# Reshaping a minibinder for an IreB family regulatory phosphoprotein

Target, an IreB family regulatory phosphoprotein (possibly a single domain of it): MDNSTITFSLDEVREADMKRILLTVYDALKEKGYNPISQLVGYLLSEDPTYITTHNNARSLIRRIDRDELLKAMVRSYLGE

Starting minibinder, 93 residues: QSEIIKEIIDAVVDTIEDVAEKEGIDPDEAEEIIQYFKEELSGPSSRKEALRTFLSAAADLAKESPNKAIYRLILAALATFALLDYLEKDEDQ

Predicted structure:
């Protein structure tokens, strides 16, 4: 038995939105000469938004991501799903 | 292939260095961790293969060095790898 049909649908929408935001933030960091992955990981571990450039509104965009939801998505990817 | 793995290695190294500095972790310990992961990640030719190799290496390292500082560096490396995998950096190209 699945957990919940509604949760299932909402997770799919959130995951797609988070990934698009992350890619936009990645590109903004790269355009400013940063190593995007290092800056994103620094943000995830510290919650300090100054890791993220203000270029292309990336700092505002990254705040829309719920860290708990992102970590869940990363764990699923890490485990091969 | 070498390009993708090299990006992963560079990101892991940068992240470990940043976390070690912030946590006050001995630079020599951080360098040992970096060296270990660089050697382990030099063999795989795909992200999935690299992920499995990295997980095994991280588990072995955590067992050998059960100290909070080392555990934090392992978490930073795992987060780096997981984020790269999550973004699926242009596997379609």

The target's site was largely helical. It combined nonpolar side chains such as L22, I37, V41 and M74 with polar ones such as N35, S38, D48 and S77, and with the tyrosines Y51 and Y78. Nothing was tested at the bench: all structures and all effects on binding came from a model.

Each round made one swap in the parent sequence, meaning the best design up to that point, and was judged against it. The starting binder could not be placed on the target with confidence, so its contacts were unknown.

## Binder helices 4 and 1

Round 1 made T80E in binder helix 4, replacing a threonine with no known partner by a longer, acidic side chain. Predicted binding was weaker, and the swap was dropped. The variant had no reliable pose either, so no contact could explain the result.

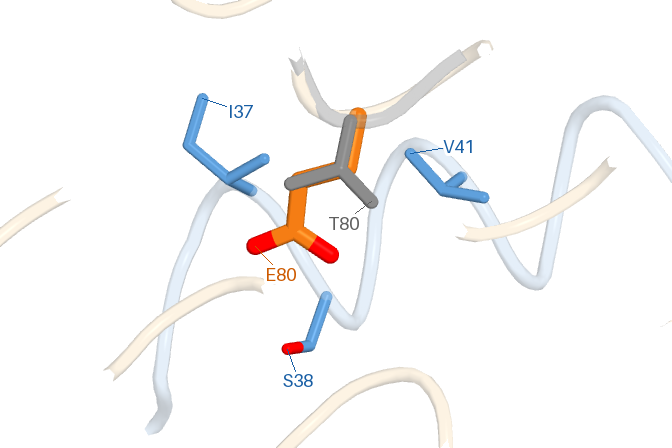
T80E is shown near target I37, S38 and V41, with the old side chain in gray, the new one in orange and the target's residues in blue. Each close-up shows one of several predicted models, with close polar atoms joined by dashes; a bond that most other predictions lack is treated as absent in the text.

In round 2, L78K exchanged a leucine of the same helix, also without assigned contacts, for a positively charged lysine. The swap was computed to be unfavorable and was discarded. Placement remained uncertain, although losing a nonpolar side chain may have disturbed the binder's own packing.

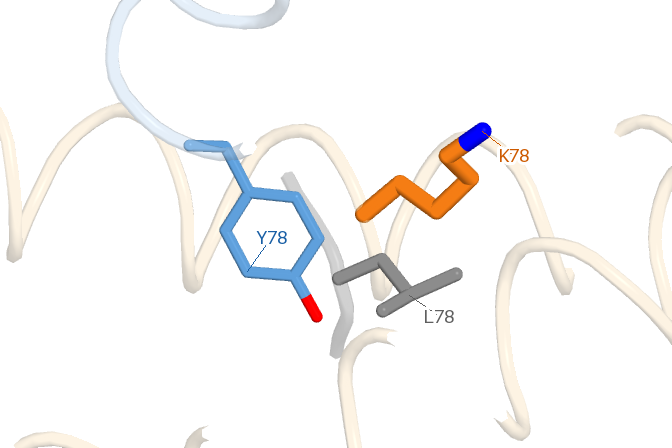
The binder's L78K swap is shown beside target Y78.

Round 3 turned to helix 1, where D14N removed a negative charge while keeping nearly the same shape. The aspartate's partners were unknown. Predicted binding was essentially unchanged, and the parent sequence kept D14. The binder still had no settled position.

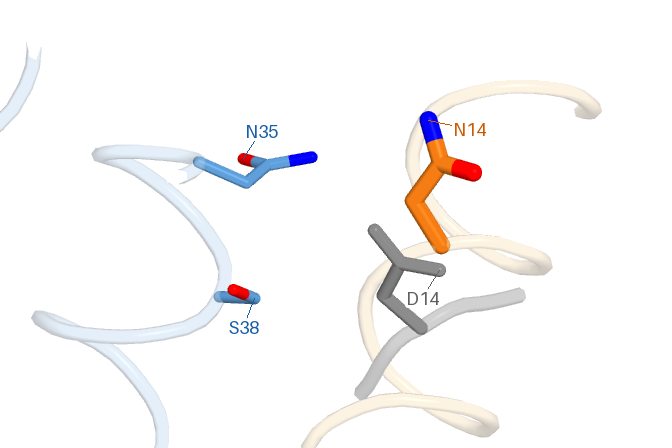
D14N is shown with target N35 and S38.

Round 4 tried L87E near the end of helix 4, putting a carboxylate in place of a leucine whose contacts were undefined. Binding was predicted to be weaker, so the leucine stayed. No trustworthy pose emerged to show why.

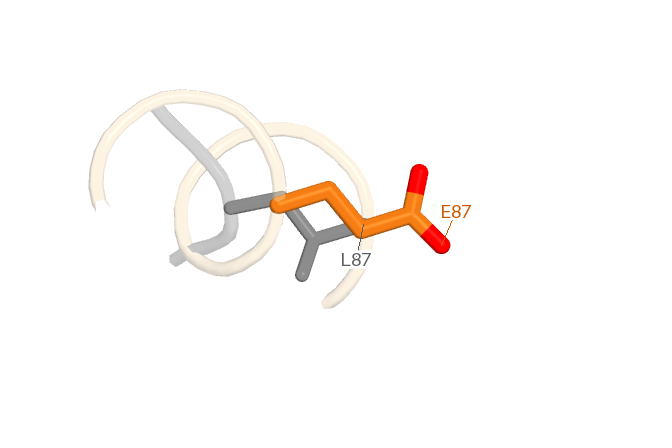
L87E is shown with the old binder laid onto the new pose and no target residue close enough to draw.

In round 5, L87W replaced that same leucine with a bulky aromatic ring system. This was computed to be unfavorable and was set aside. The pose was again unresolved, but the result suggested that nonpolar character alone was not enough at this position.

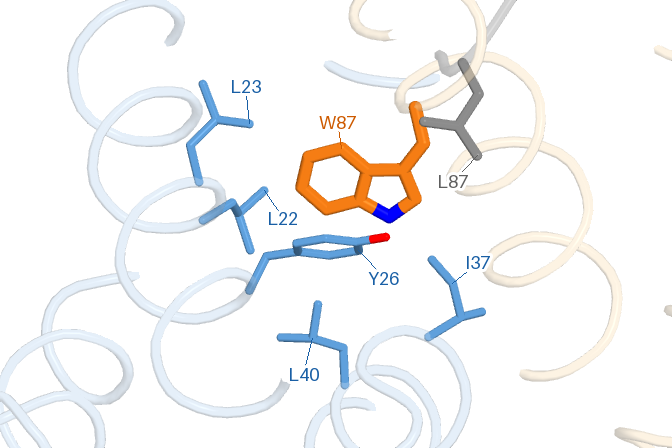
L87W is shown among target L22, L23, Y26, I37 and L40, with the old binder laid onto the new pose.

## Helix 1 and the target's polar residues

Round 6 introduced A11N in helix 1, substituting an amide for an alanine with no established contacts. Predicted binding was stronger, and the variant became the parent sequence. The binder now adopted a confident pose, in which N11 hydrogen-bonded to target N35 and lay against target I37. An amide can both donate and accept hydrogen bonds, and this pairing probably helped fix the helix in place.

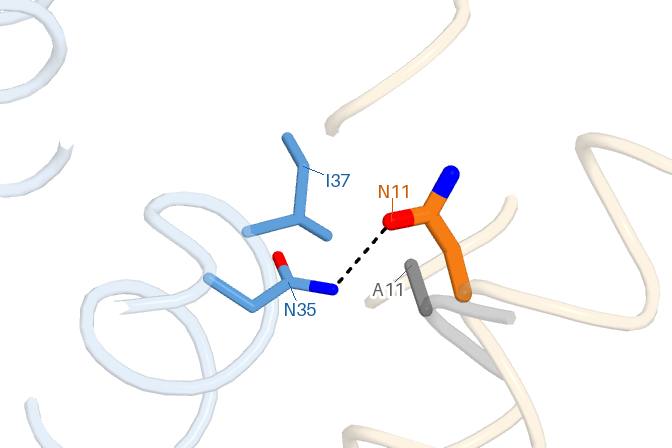
A11N is shown next to target N35 and I37.

Round 7 made K22N farther along helix 1. The lysine had hydrogen-bonded to the side chain and backbone of target T50 and rested against target T50 and Y51. The swap was computed to be unfavorable and was not kept. N22 only grazed target Y51, presumably being too short to reach the lysine's other partner. Hydrogen bonds from binder D18 to target Q39 and from binder E23 to target Y51 also disappeared, while binder L87 gained contact with target L23.

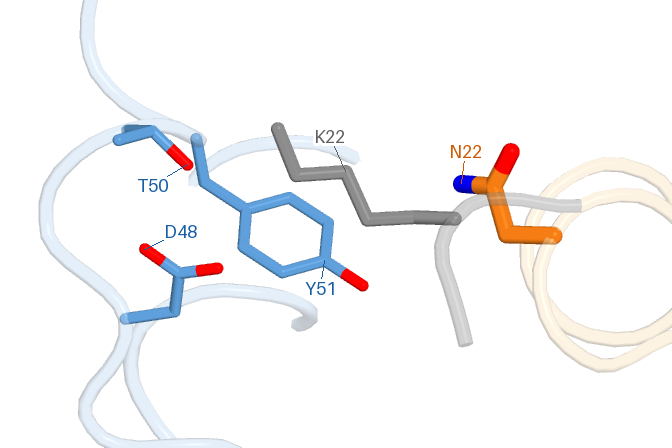
K22N is shown facing target D48, T50 and Y51.

## Helix 4 and the surface around target L22 and M74

In round 8, Y86N replaced a helix 4 tyrosine that nestled among target K19, L22, L70, A73, M74 and S77, with its backbone hydrogen-bonded to that lysine. Predicted binding was much weaker, and the tyrosine was retained. The variant could no longer be placed reliably. A small amide probably could not fill the broad, mostly nonpolar space that the ring had occupied.

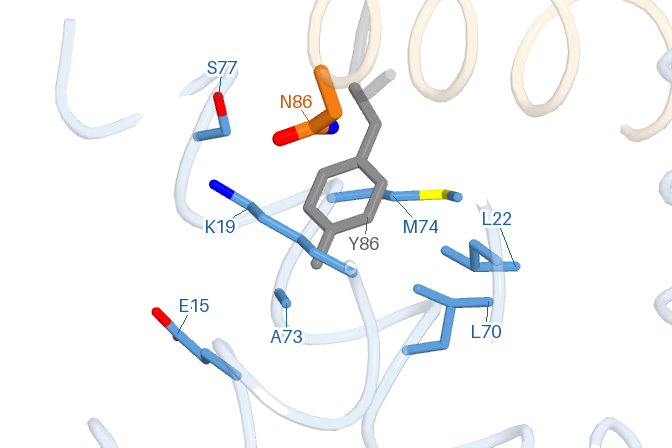
Y86N is shown amid target E15, K19, L22, L70, A73, M74 and S77.

Round 9 tested L87A on the neighboring binder leucine, which now lay against target L22. The swap was computed to be strongly unfavorable and was rejected. Confidence in the pose vanished. With glutamate and tryptophan also having fared worse, the position appeared to call for a nonpolar side chain of intermediate size.

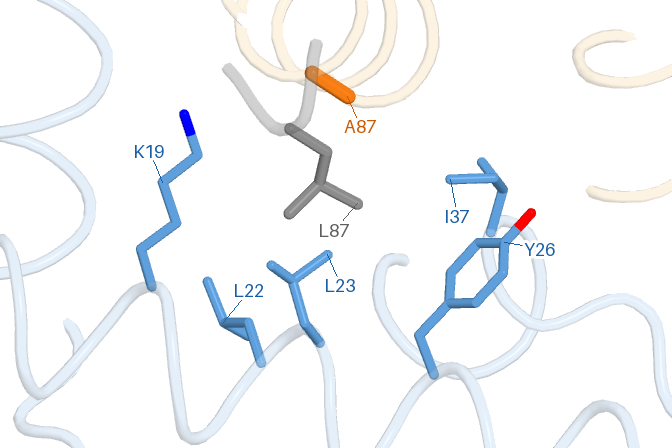
L87A is shown near target K19, L22, L23, Y26 and I37, with the variant laid onto the earlier design's pose.

In round 10, A82E lengthened and charged a helix 4 alanine that had only brushed target M74. Binding was predicted to be far weaker, so the alanine remained. No dependable pose survived. The alanine's light contact probably concealed a tight space, where glutamate would have caused crowding or buried a charge beside the methionine.

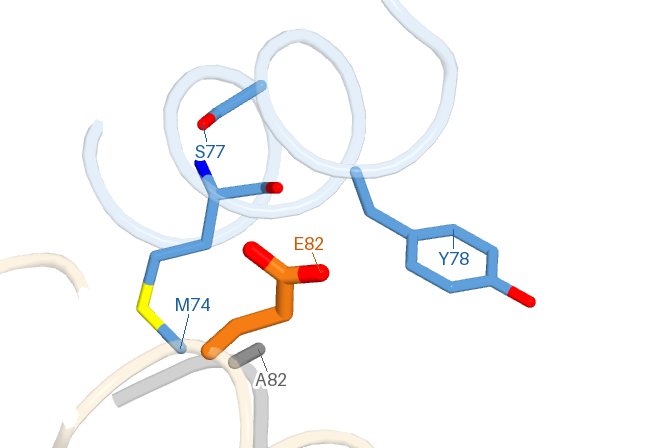
A82E is shown with target M74, S77 and Y78.

## Side chains facing target D48, S77 and L22

Round 11 made K22R, keeping the positive charge of the binder lysine that hydrogen-bonded to target T50 and leaned on target T50 and Y51. This swap was computed to be favorable and entered the parent sequence. R22 preserved the hydrogen bonding to the threonine and the contact with the tyrosine, and added a salt bridge to target D48. Its longer reach and broad guanidinium group likely let it engage these partners together. Elsewhere, binder R72 gained a hydrogen bond to the backbone of target L45, while binder E23 lost its bond to target Y51.

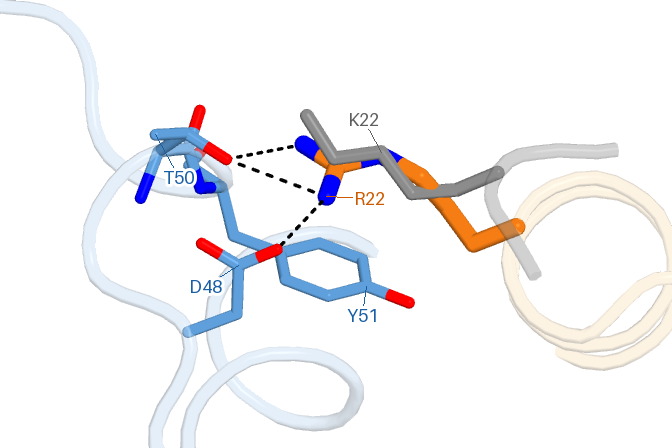
K22R is shown alongside target D48, T50 and Y51.

Round 12 applied D85N to a helix 4 aspartate that made only glancing contact with target S77 and Y78. Predicted binding grew stronger, and the swap was carried forward. N85 hydrogen-bonded to target S77 and settled against target Y78, although binder Y86 lost touch with that serine. The neutral amide could donate a hydrogen bond and was probably easier to bury than a carboxylate.

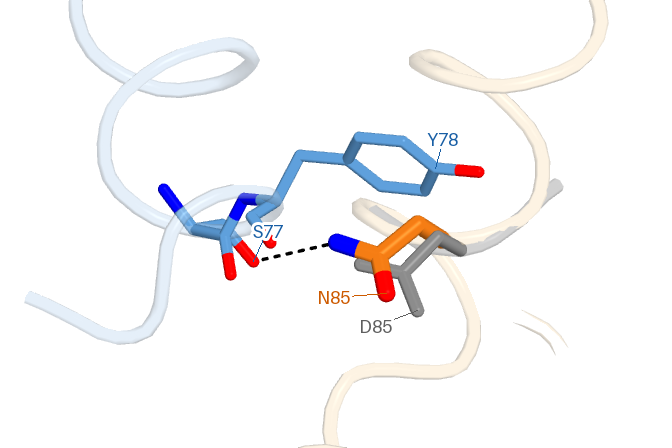
D85N is shown beside target S77 and Y78.

Round 13 repeated L87A in the updated parent sequence, where the leucine still rested on target L22. Once more, predicted binding was much weaker and the swap was abandoned. The pose again became uncertain, suggesting that the added polar contacts could not compensate for the missing nonpolar bulk.

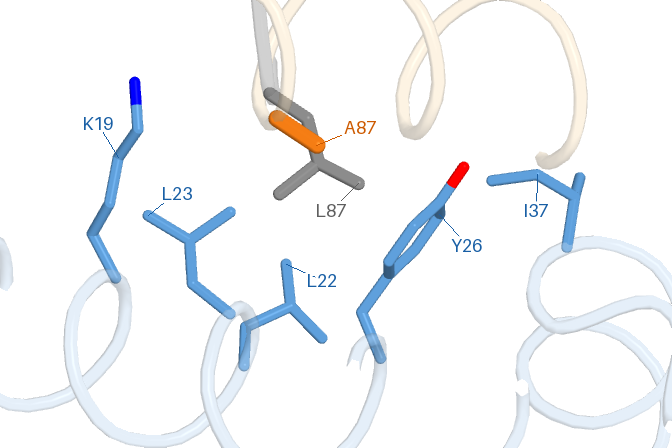
L87A is shown with target K19, L22, L23, Y26 and I37.

In round 14, R22M put an uncharged, flexible side chain in place of the binder arginine, which had a salt bridge to target D48, a hydrogen bond to target T50 and contact with target Y51. The swap was computed to be unfavorable, and arginine stayed. M22 kept only the tyrosine contact. Taken with the asparagine and lysine results, this implied that the position needed both length and a positively charged, hydrogen-bonding tip.

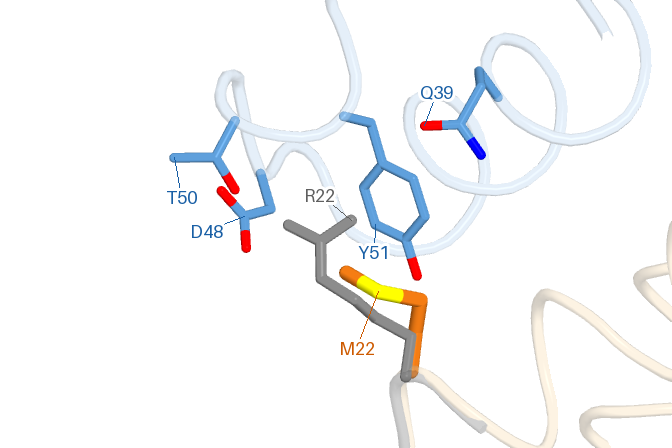
R22M is shown near target Q39, D48, T50 and Y51.

## The edges at target S38 and Y78

Round 15 made D18L in helix 1, where the aspartate had touched and hydrogen-bonded to target S38. Binding was predicted to be stronger, and the leucine joined the parent sequence. L18 fitted against target S38, Q39 and Y51, while binder T15 took up hydrogen bonding to the serine through its side chain and backbone. The likely gain was broader packing without leaving the target's hydroxyl unpaired.

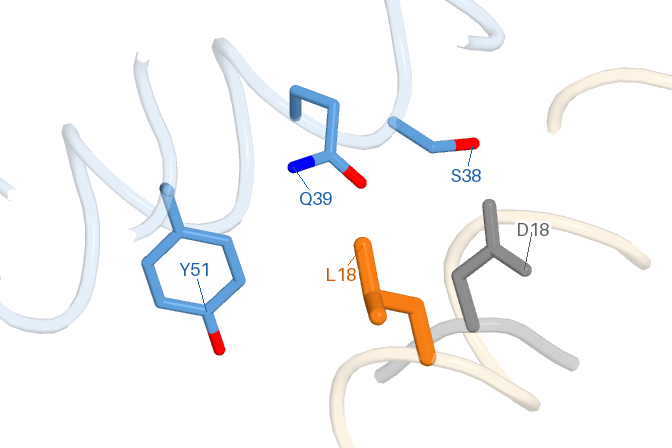
D18L is shown among target S38, Q39 and Y51.

Round 16 introduced L51K in binder helix 3, replacing a leucine that lay against target Y78. The swap was computed to be favorable and was adopted. K51 still contacted the tyrosine, but its backbone now hydrogen-bonded to that residue and its side chain to the tyrosine's backbone. Lysine's hydrocarbon stem probably stood in for leucine while its amine added a polar attachment. Binder N85 traded contact with target Y78 for a hydrogen bond to the backbone of target S77, and binder R72 came to rest against target L45.

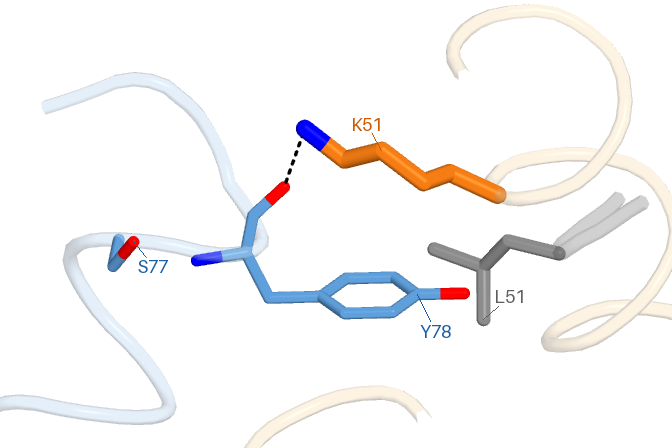
L51K is shown next to target S77 and Y78.

## The assembled interface

The best design overall combined A11N, D18L, K22R, L51K and D85N. Its modelled interface was confident, and its predicted binding was far stronger than that of the starting binder.

Final sequence: QSEIIKEIIDNVVDTIELVAEREGIDPDEAEEIIQYFKEELSGPSSRKEAKRTFLSAAADLAKESPNKAIYRLILAALATFALLNYLEKDEDQ

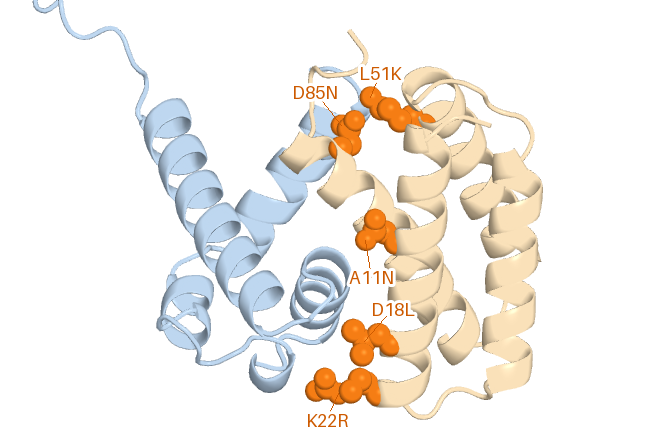
The whole final complex is shown with the target in pale blue, the binder in pale orange and the side chains that differ from the start as orange spheres.

The predictions favored a nonpolar center supplied by binder helix 4. Binder position 86 suited a large aromatic side chain against target L22, L70, A73 and M74. Position 87 suited leucine, which ended up against target L23 and Y26, and position 82 suited a small residue beside target M74. Binder L75, A79, F81, L83 and L84 extended this surface, although their roles were never tested by swaps.

Around that center, the predictions favored well-matched polar groups: an amide at binder position 11 for target N35, arginine at 22 for target D48 and T50, an amide at 85 for target S77, and lysine at 51 for target Y78. At binder position 18, leucine was preferred to aspartate, with binder T15 pairing with target S38.

The changes to avoid, by the same predictions, were shrinking binder Y86, making L87 smaller, bulkier or acidic, placing glutamate at 82, and giving position 22 a short or uncharged side chain. Glutamate at binder position 80 and lysine at 78 were also disfavored, though only before a reliable pose existed.